Editing a minibinder against a Nocardioides immunity protein

The target is a contact-dependent growth inhibition system immunity protein from Nocardioides.

Target sequence: MLEDRYPALWHFLGAYLHQDWRDQYSSPQEALLDLLDGDPEEAPALIDEIDDLTTSASTEELDDLIVELGSFYRPSRDGRDAREWLNELRGLTANAIRASSRGEGRERN

Starting binder, the first baseline: SPEEKRLRREFRKILYKLRRLGRRGDDEAVDRFAEEVEEFLESPDPSPEDARELLERVREYLRSQ

Here is the predicted structure of the unmutated complex.
Amino acid sequence: MLEDRYPALWHFLGAYLHQDWRDQYSSPQEALLDLLDGDPEEAPALIDEIDDLTTSASTEELDDLIVELGSFYRPSRDGRDAREWLNELRGLTANAIRASSRGEGRERN
Amino acid sequence: SPEEKRLRREFRKILYKLRRLGRRGDDEAVDRFAEEVEEFLESPDPSPEDARELLERVREYLRSQ
Repeated sequence: MLEDRYPALWHFLGAYLHQDWRDQYSSPQEALLDLLDGDPEEAPALIDEIDDLTTSASTEELDDLIVELGSFYRPSRDGRDAREWLNELRGLTANAIRASSRGEGRERN
Repeated sequence: SPEEKRLRREFRKILYKLRRLGRRGDDEAVDRFAEEVEEFLESPDPSPEDARELLERVREYLRSQ
């Protein structure tokens, strides 16, 4: 089962990008930030799962896999490349981890 | 109602988290909470008081894990 291999992606895509997600969020990125605010411990898993998914599938397969994981947002419908879209989410997630670590550490920058 | 829509969105997020946790093993409490949340989401006329109480119980349980 896909959700067994990608449980954090399944959580994000199915619960946050659900059928009526546009009632709550103006973009998938906003939805991801909401998840990361409420469940920050999922961020490392999301990064690992995006890496695994993008190295295991073609761009066309990725578009379909996103929907199979529960998303009502499909990147190709927006004319977007699914691999590029997933890497944007990965970058946002990684940035959230770095921002959290910086806030807990000393200010040396 | 705006409150009912907000409660439904919160329970939907919680349901996915409960389903994710339930895959790790046979935790009867997780399974029972998932059933209660599913029943709320499917109810045509849910009690707002019962919904708020369920939300508090599930959140407390999840915090203790």

Nothing here is measured; every structure and every effect on binding is a model's prediction.

Design 1. Problem: Suppose we are considering ordering R57E. Is it predicted to bind better or worse than the baseline? Solution: Worse; predicted binding drops. The binder's Arg57, in helix 3, has no steady target contact, yet with glutamate there the binder cannot be placed reliably. The contacts do not explain this, and arginine stays.

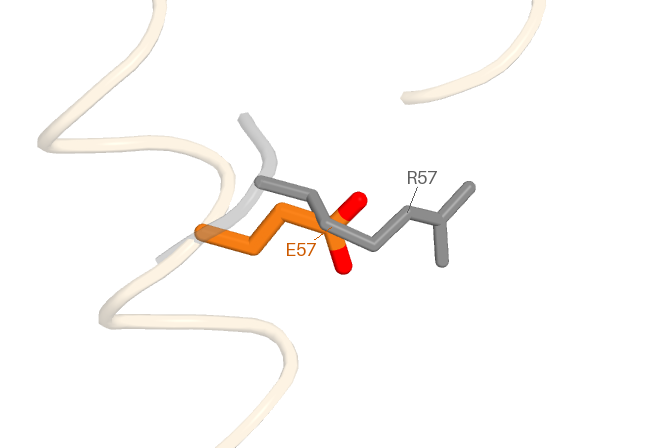
R57E, with the old side chain gray and the new orange; target residues, blue in other close-ups, are too distant to draw. Dashes in these pictures mark polar contacts in a single prediction; the text follows the consensus of the predictions, so the two can differ.

Design 2. Problem: How does R9F/R19Y/D27S change modelled binding? Solution: It boosts predicted binding and becomes the baseline. In binder helix 1, Phe9 gives up arginine's hydrogen bond to target Gln24 but still rests against it and adds the aromatic Trp21. Binder Tyr19 meets target Trp10 as arginine did, while loop position 27 remains uninvolved. The binder's Arg12 gains a hydrogen bond to the target's Gly14 backbone and contact with Ala15, although binder Lys13 loses its bond to target Tyr25. No single edit can take the credit.

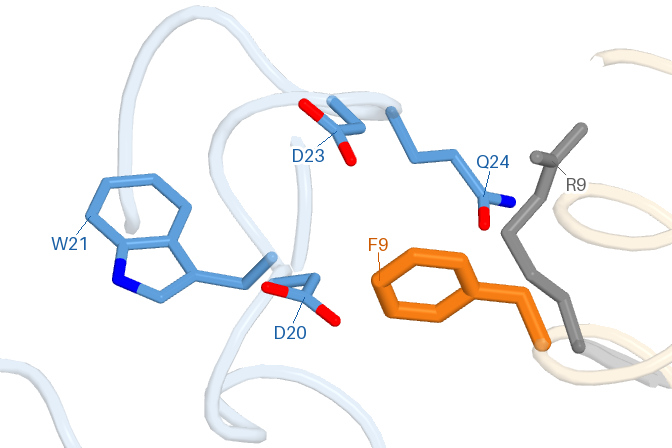
R9F beside target Asp20, Trp21, Asp23 and Gln24.

Design 3. Problem: Weaker or stronger in the prediction: K17P? Solution: Far weaker, as modelled, so lysine stays. Binder Lys17 forms a salt bridge with target Asp39, whereas the proline design finds no dependable pose. Proline removes the charge and, lacking a backbone amide hydrogen, probably disrupts helix 1.

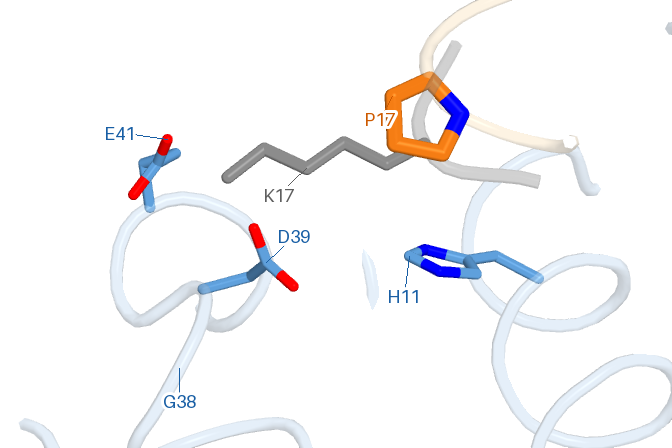
K17P near target His11, Gly38, Asp39 and Glu41.

Design 4. Problem: Should we expect R12K to bind better or worse? Solution: Worse; computed binding falls, and the baseline stands. Arg12, in binder helix 1, lies against target Ala15 and His18 and hydrogen-bonds to His18 and the Gly14 backbone. Lysine keeps only the packing against His18, suggesting that charge alone cannot replace arginine's branched, hydrogen-bonding tip.

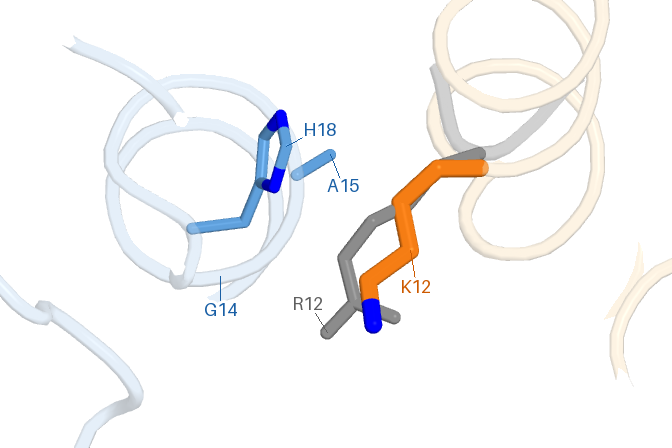
R12K with target Gly14, Ala15 and His18.

Design 5. Problem: What does Y16R do to predicted binding? Solution: It severely erodes predicted binding and is dropped. The binder's Tyr16, in helix 1, nestles against target Trp10, His11, Gly14 and Ala15. With arginine, no convincing complex emerges, probably because a flexible, charged chain fits this patch less well than a flat ring.

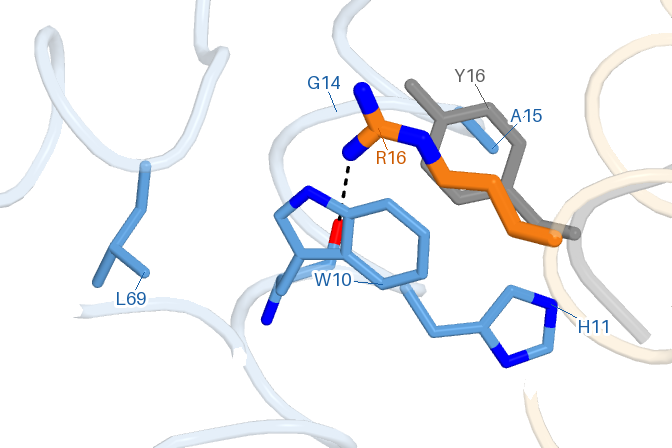
Y16R among target Trp10, His11, Gly14, Ala15 and Leu69.

Design 6. Problem: Is modelled binding weaker or stronger with R20Q? Solution: Much weaker in the model, so the edit is discarded. Arg20, in binder helix 1, touches target Pro7 and His11 and pairs with Glu42. Glutamine leaves the binder's placement uncertain; shorter and neutral, it may surrender the salt bridge without offering enough packing in return.

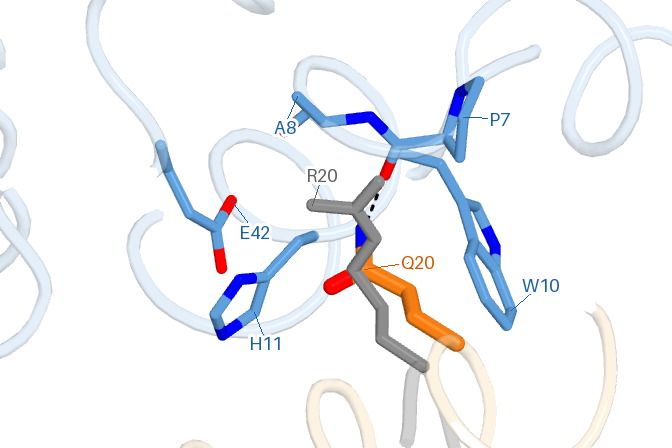
R20Q near target Pro7, Ala8, Trp10, His11 and Glu42.

Design 7. Problem: Would ordering K5V/Y19S/R20I give us better or worse predicted binding? Solution: Worse; expected binding declines, and none of these helix 1 edits is kept. Binder Val5 and Ile20 forfeit salt bridges to target Asp23 and Glu42, respectively. Isoleucine packs against target Pro7, Trp10 and His11, and binder Ser19 still reaches that tryptophan. Binder Arg12 also loses its bond to target Gly14. The effects cannot be separated.

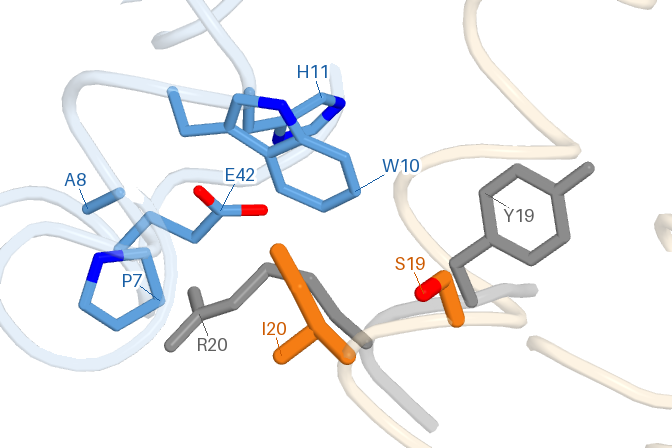
Y19S/R20I with target Pro7, Ala8, Trp10, His11 and Glu42.

Design 8. Problem: How does R20K affect computed binding? Solution: It leaves predicted binding about as is, and the baseline keeps arginine. Binder Lys20 preserves the salt bridge to target Glu42, trades Pro7 for Trp10 and hydrogen-bonds to His11. Elsewhere, binder Arg23 gains a salt bridge to target Glu3, while binder Arg12 loses its bond to target His18. Gains and losses may cancel.

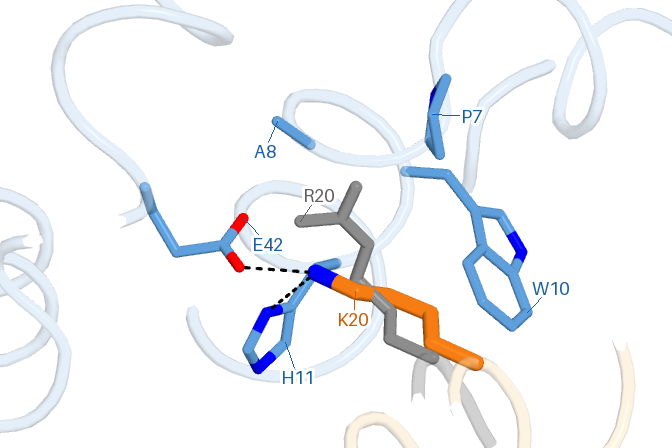
R20K beside target Pro7, Ala8, Trp10, His11 and Glu42.

Design 9. Problem: Weaker or stronger, as computed: R12L? Solution: Predicted binding is weaker, so leucine is set aside. It preserves packing against target Ala15 and His18, but its hydrocarbon side chain cannot hydrogen-bond to Gly14 or His18. Covering this surface is apparently only part of arginine's contribution.

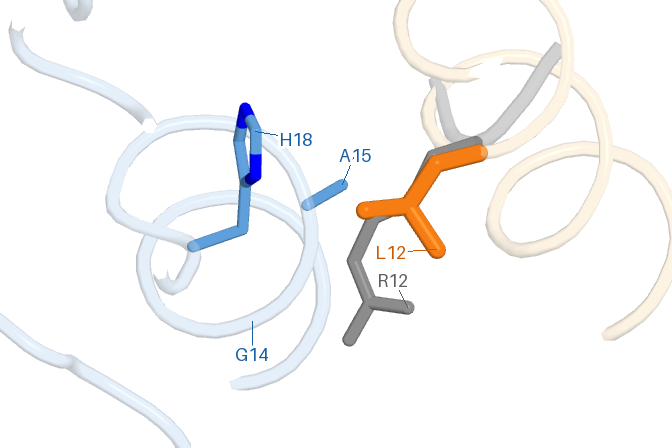
R12L against target Gly14, Ala15 and His18.

Design 10. Problem: Is R12S expected to bind better or worse than the baseline? Solution: Far worse; predicted binding plunges, and arginine remains. The serine design has no trustworthy pose. Its hydroxyl can form hydrogen bonds, but the side chain is probably too short to span the target's Gly14, Ala15 and His18.

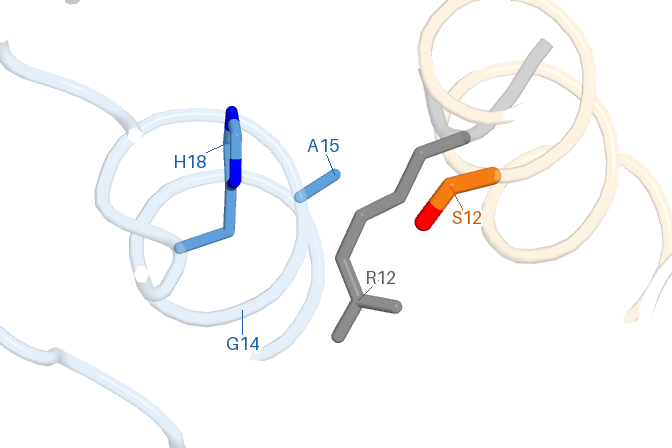
R12S alongside target Gly14, Ala15 and His18.

Design 11. Problem: How does modelled binding respond to R12N? Solution: The edit erodes predicted binding and is not retained. Binder Asn12 only grazes target Gly14, Ala15 and His18, and binder Arg23 loses a hydrogen bond to the target's Glu3 backbone. The amide seems to offer polarity without sufficient reach.

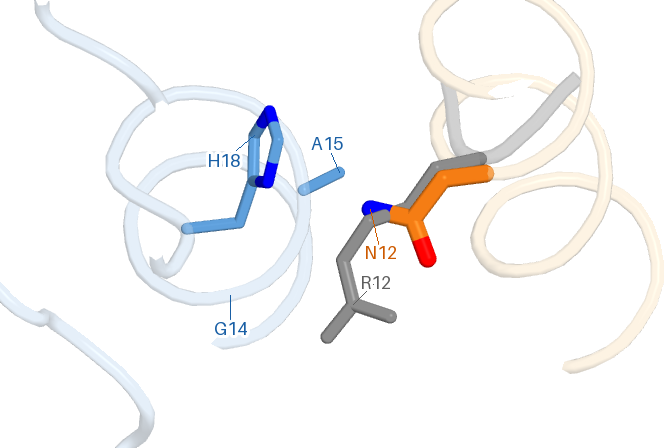
R12N near target Gly14, Ala15 and His18.

Design 12. Problem: Does K13F make predicted binding weaker or stronger? Solution: Far weaker, as computed, and the baseline holds. Lys13, in binder helix 1, leans on the target's Tyr16 and forms a salt bridge with its Asp34. With phenylalanine the model settles on no reliable arrangement, plausibly because a bulky, neutral ring cannot partner that carboxylate.

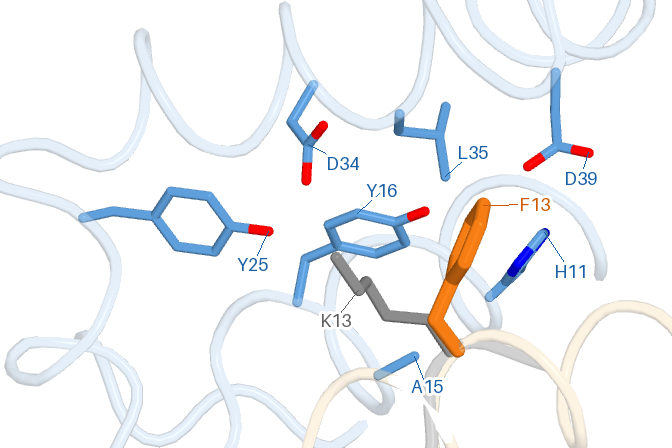
K13F laid onto the baseline's pose, with target residues including Tyr16, Tyr25, Asp34 and Asp39.

Design 13. Problem: If we order R6K, should we expect better or worse binding? Solution: Better; predicted binding improves, making this the baseline. Arg6, in binder helix 1, has no lasting target contact, and lysine merely brushes target Gln24. So faint a contact does not explain the gain.

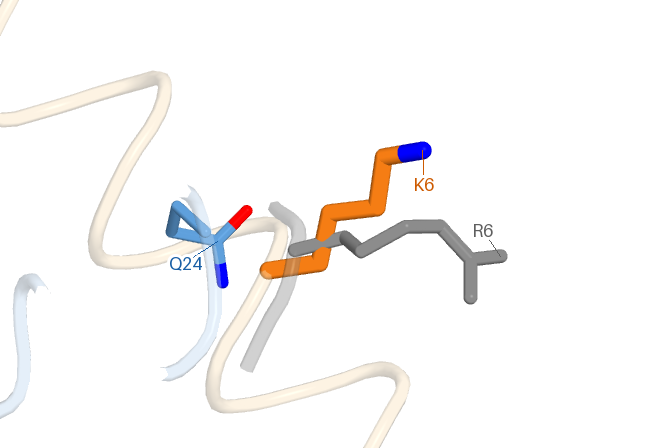
R6K beside target Gln24.

Design 14. Problem: Briefly, what is the predicted effect of R12A? Solution: It sharply erodes modelled binding and is rejected. Binder Ala12 scarcely reaches target Ala15, and the hydrogen bonds to Gly14 and His18 vanish. New contacts elsewhere, including a salt bridge from binder Lys17 to target Glu41, apparently cannot compensate for shrinking arginine to a methyl group.

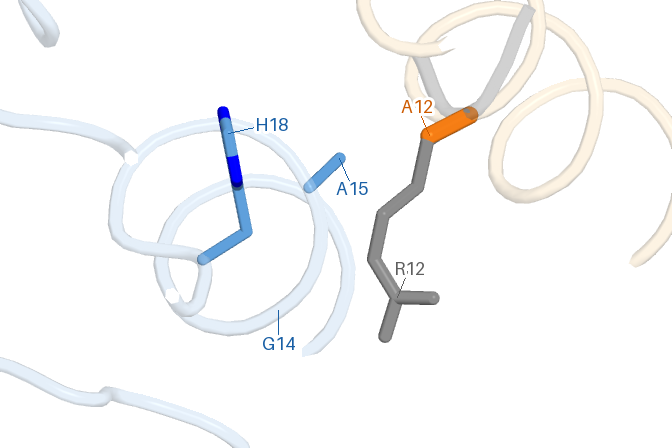
R12A with target Gly14, Ala15 and His18.

Design 15. Problem: Weaker or stronger in the model: K5R/Y16M/K17Y? Solution: Predicted binding is far weaker, and all three edits are dropped. No credible pose emerges. Binder position 5 keeps its charge, but position 16 loses the ring lying against target Trp10 and His11, and position 17 loses the charge paired with target Asp39. Either loss could matter, though no edit is isolated.

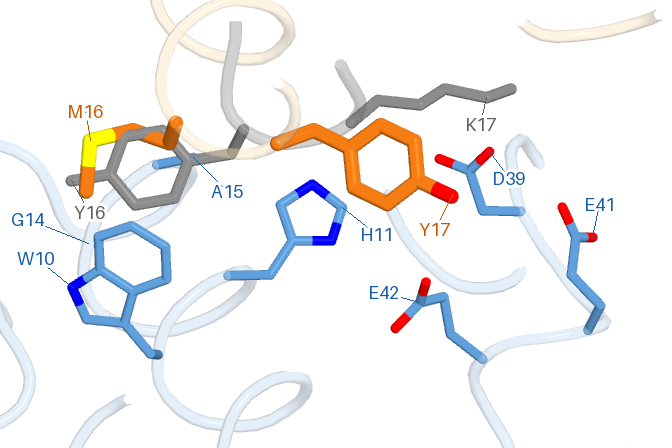
Y16M/K17Y among target residues including Trp10, His11, Asp39 and Glu41.

Design 16. Problem: Is R20Y predicted to bind better or worse than the baseline? Solution: Better; computed binding improves, and this becomes the baseline. Binder Tyr20 gives up arginine's salt bridge and its contact with target His11, instead packing against Pro7, Ala8 and Glu42. Binder Lys13 regains its hydrogen bond to target Tyr25, while binder Lys17 adds contact with target His11 and a salt bridge to Glu41. The broad ring and these neighbouring gains seem to outweigh the lost charge.

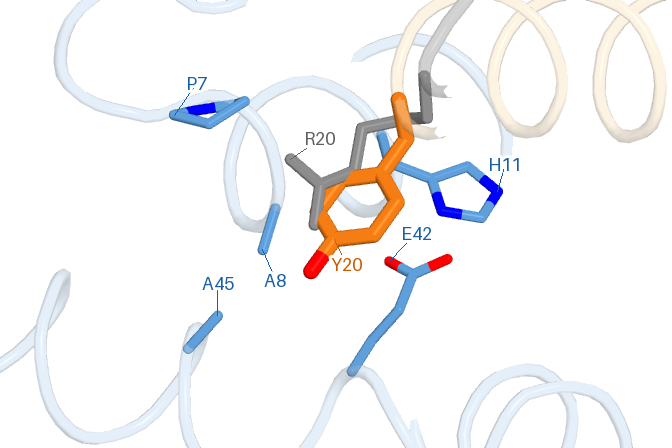
R20Y beside target Pro7, Ala8, His11, Glu42 and Ala45.

Design 17. Problem: How does D31N change expected binding? Solution: It leaves predicted binding essentially unchanged and is not carried forward. Neither aspartate nor asparagine at this site in binder helix 2 makes steady target contact, so its charge probably matters little.

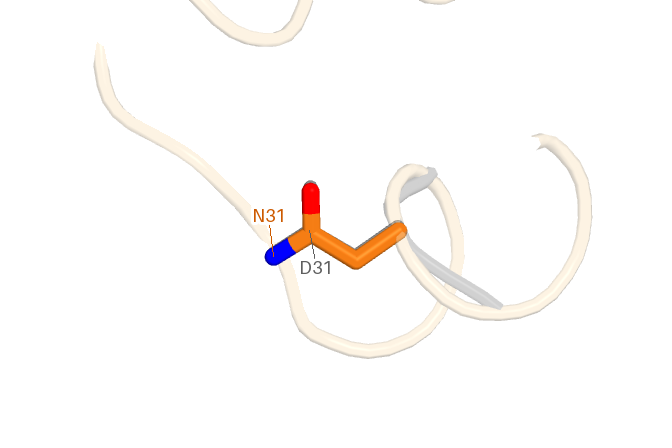
D31N, with no target residue close enough to draw.

The best overall is design 16, which carries R6K/R9F/R19Y/R20Y/D27S. It has a confidently modelled interface and is predicted to bind far better than the start.

Final binder: SPEEKKLRFEFRKILYKLYYLGRRGDSEAVDRFAEEVEEFLESPDPSPEDARELLERVREYLRSQ

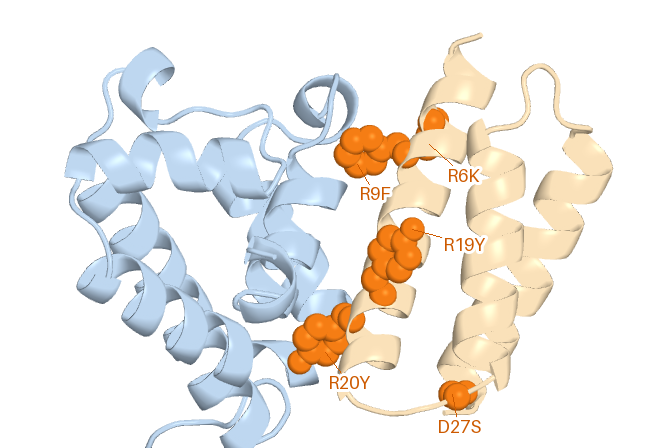
The final complex, with the target pale blue, the binder pale orange and side chains that differ from the start as orange spheres.

What does this target want from a binder? The predictions favor one helix presenting both aromatic and positively charged side chains. Among the rings, binder Phe9 meets target Tyr16, Trp21, Gln24 and Tyr25, while binder Tyr16 covers target Trp10, His11, Gly14 and Ala15. Binder Tyr19 rests on target Trp10, and binder Tyr20 on target Pro7, Ala8 and Glu42. The rings at positions 9 and 19 arrive together, so their separate worth is unknown.

Among the charges, the predictions favor arginine at binder position 12 over every replacement tried, probably because it combines packing with hydrogen bonds to target Gly14 and His18. Binder Lys13 pairs with target Asp34, binder Lys17 with target Asp39, Glu41 and Glu42, and binder Arg23, never edited, with target Asp4.

The predictions also prefer the binder's Lys6 and Arg57, for reasons the contacts leave open. They argue most strongly against tiny side chains at binder position 12, phenylalanine at 13, arginine at 16, proline at 17 and glutamine at 20.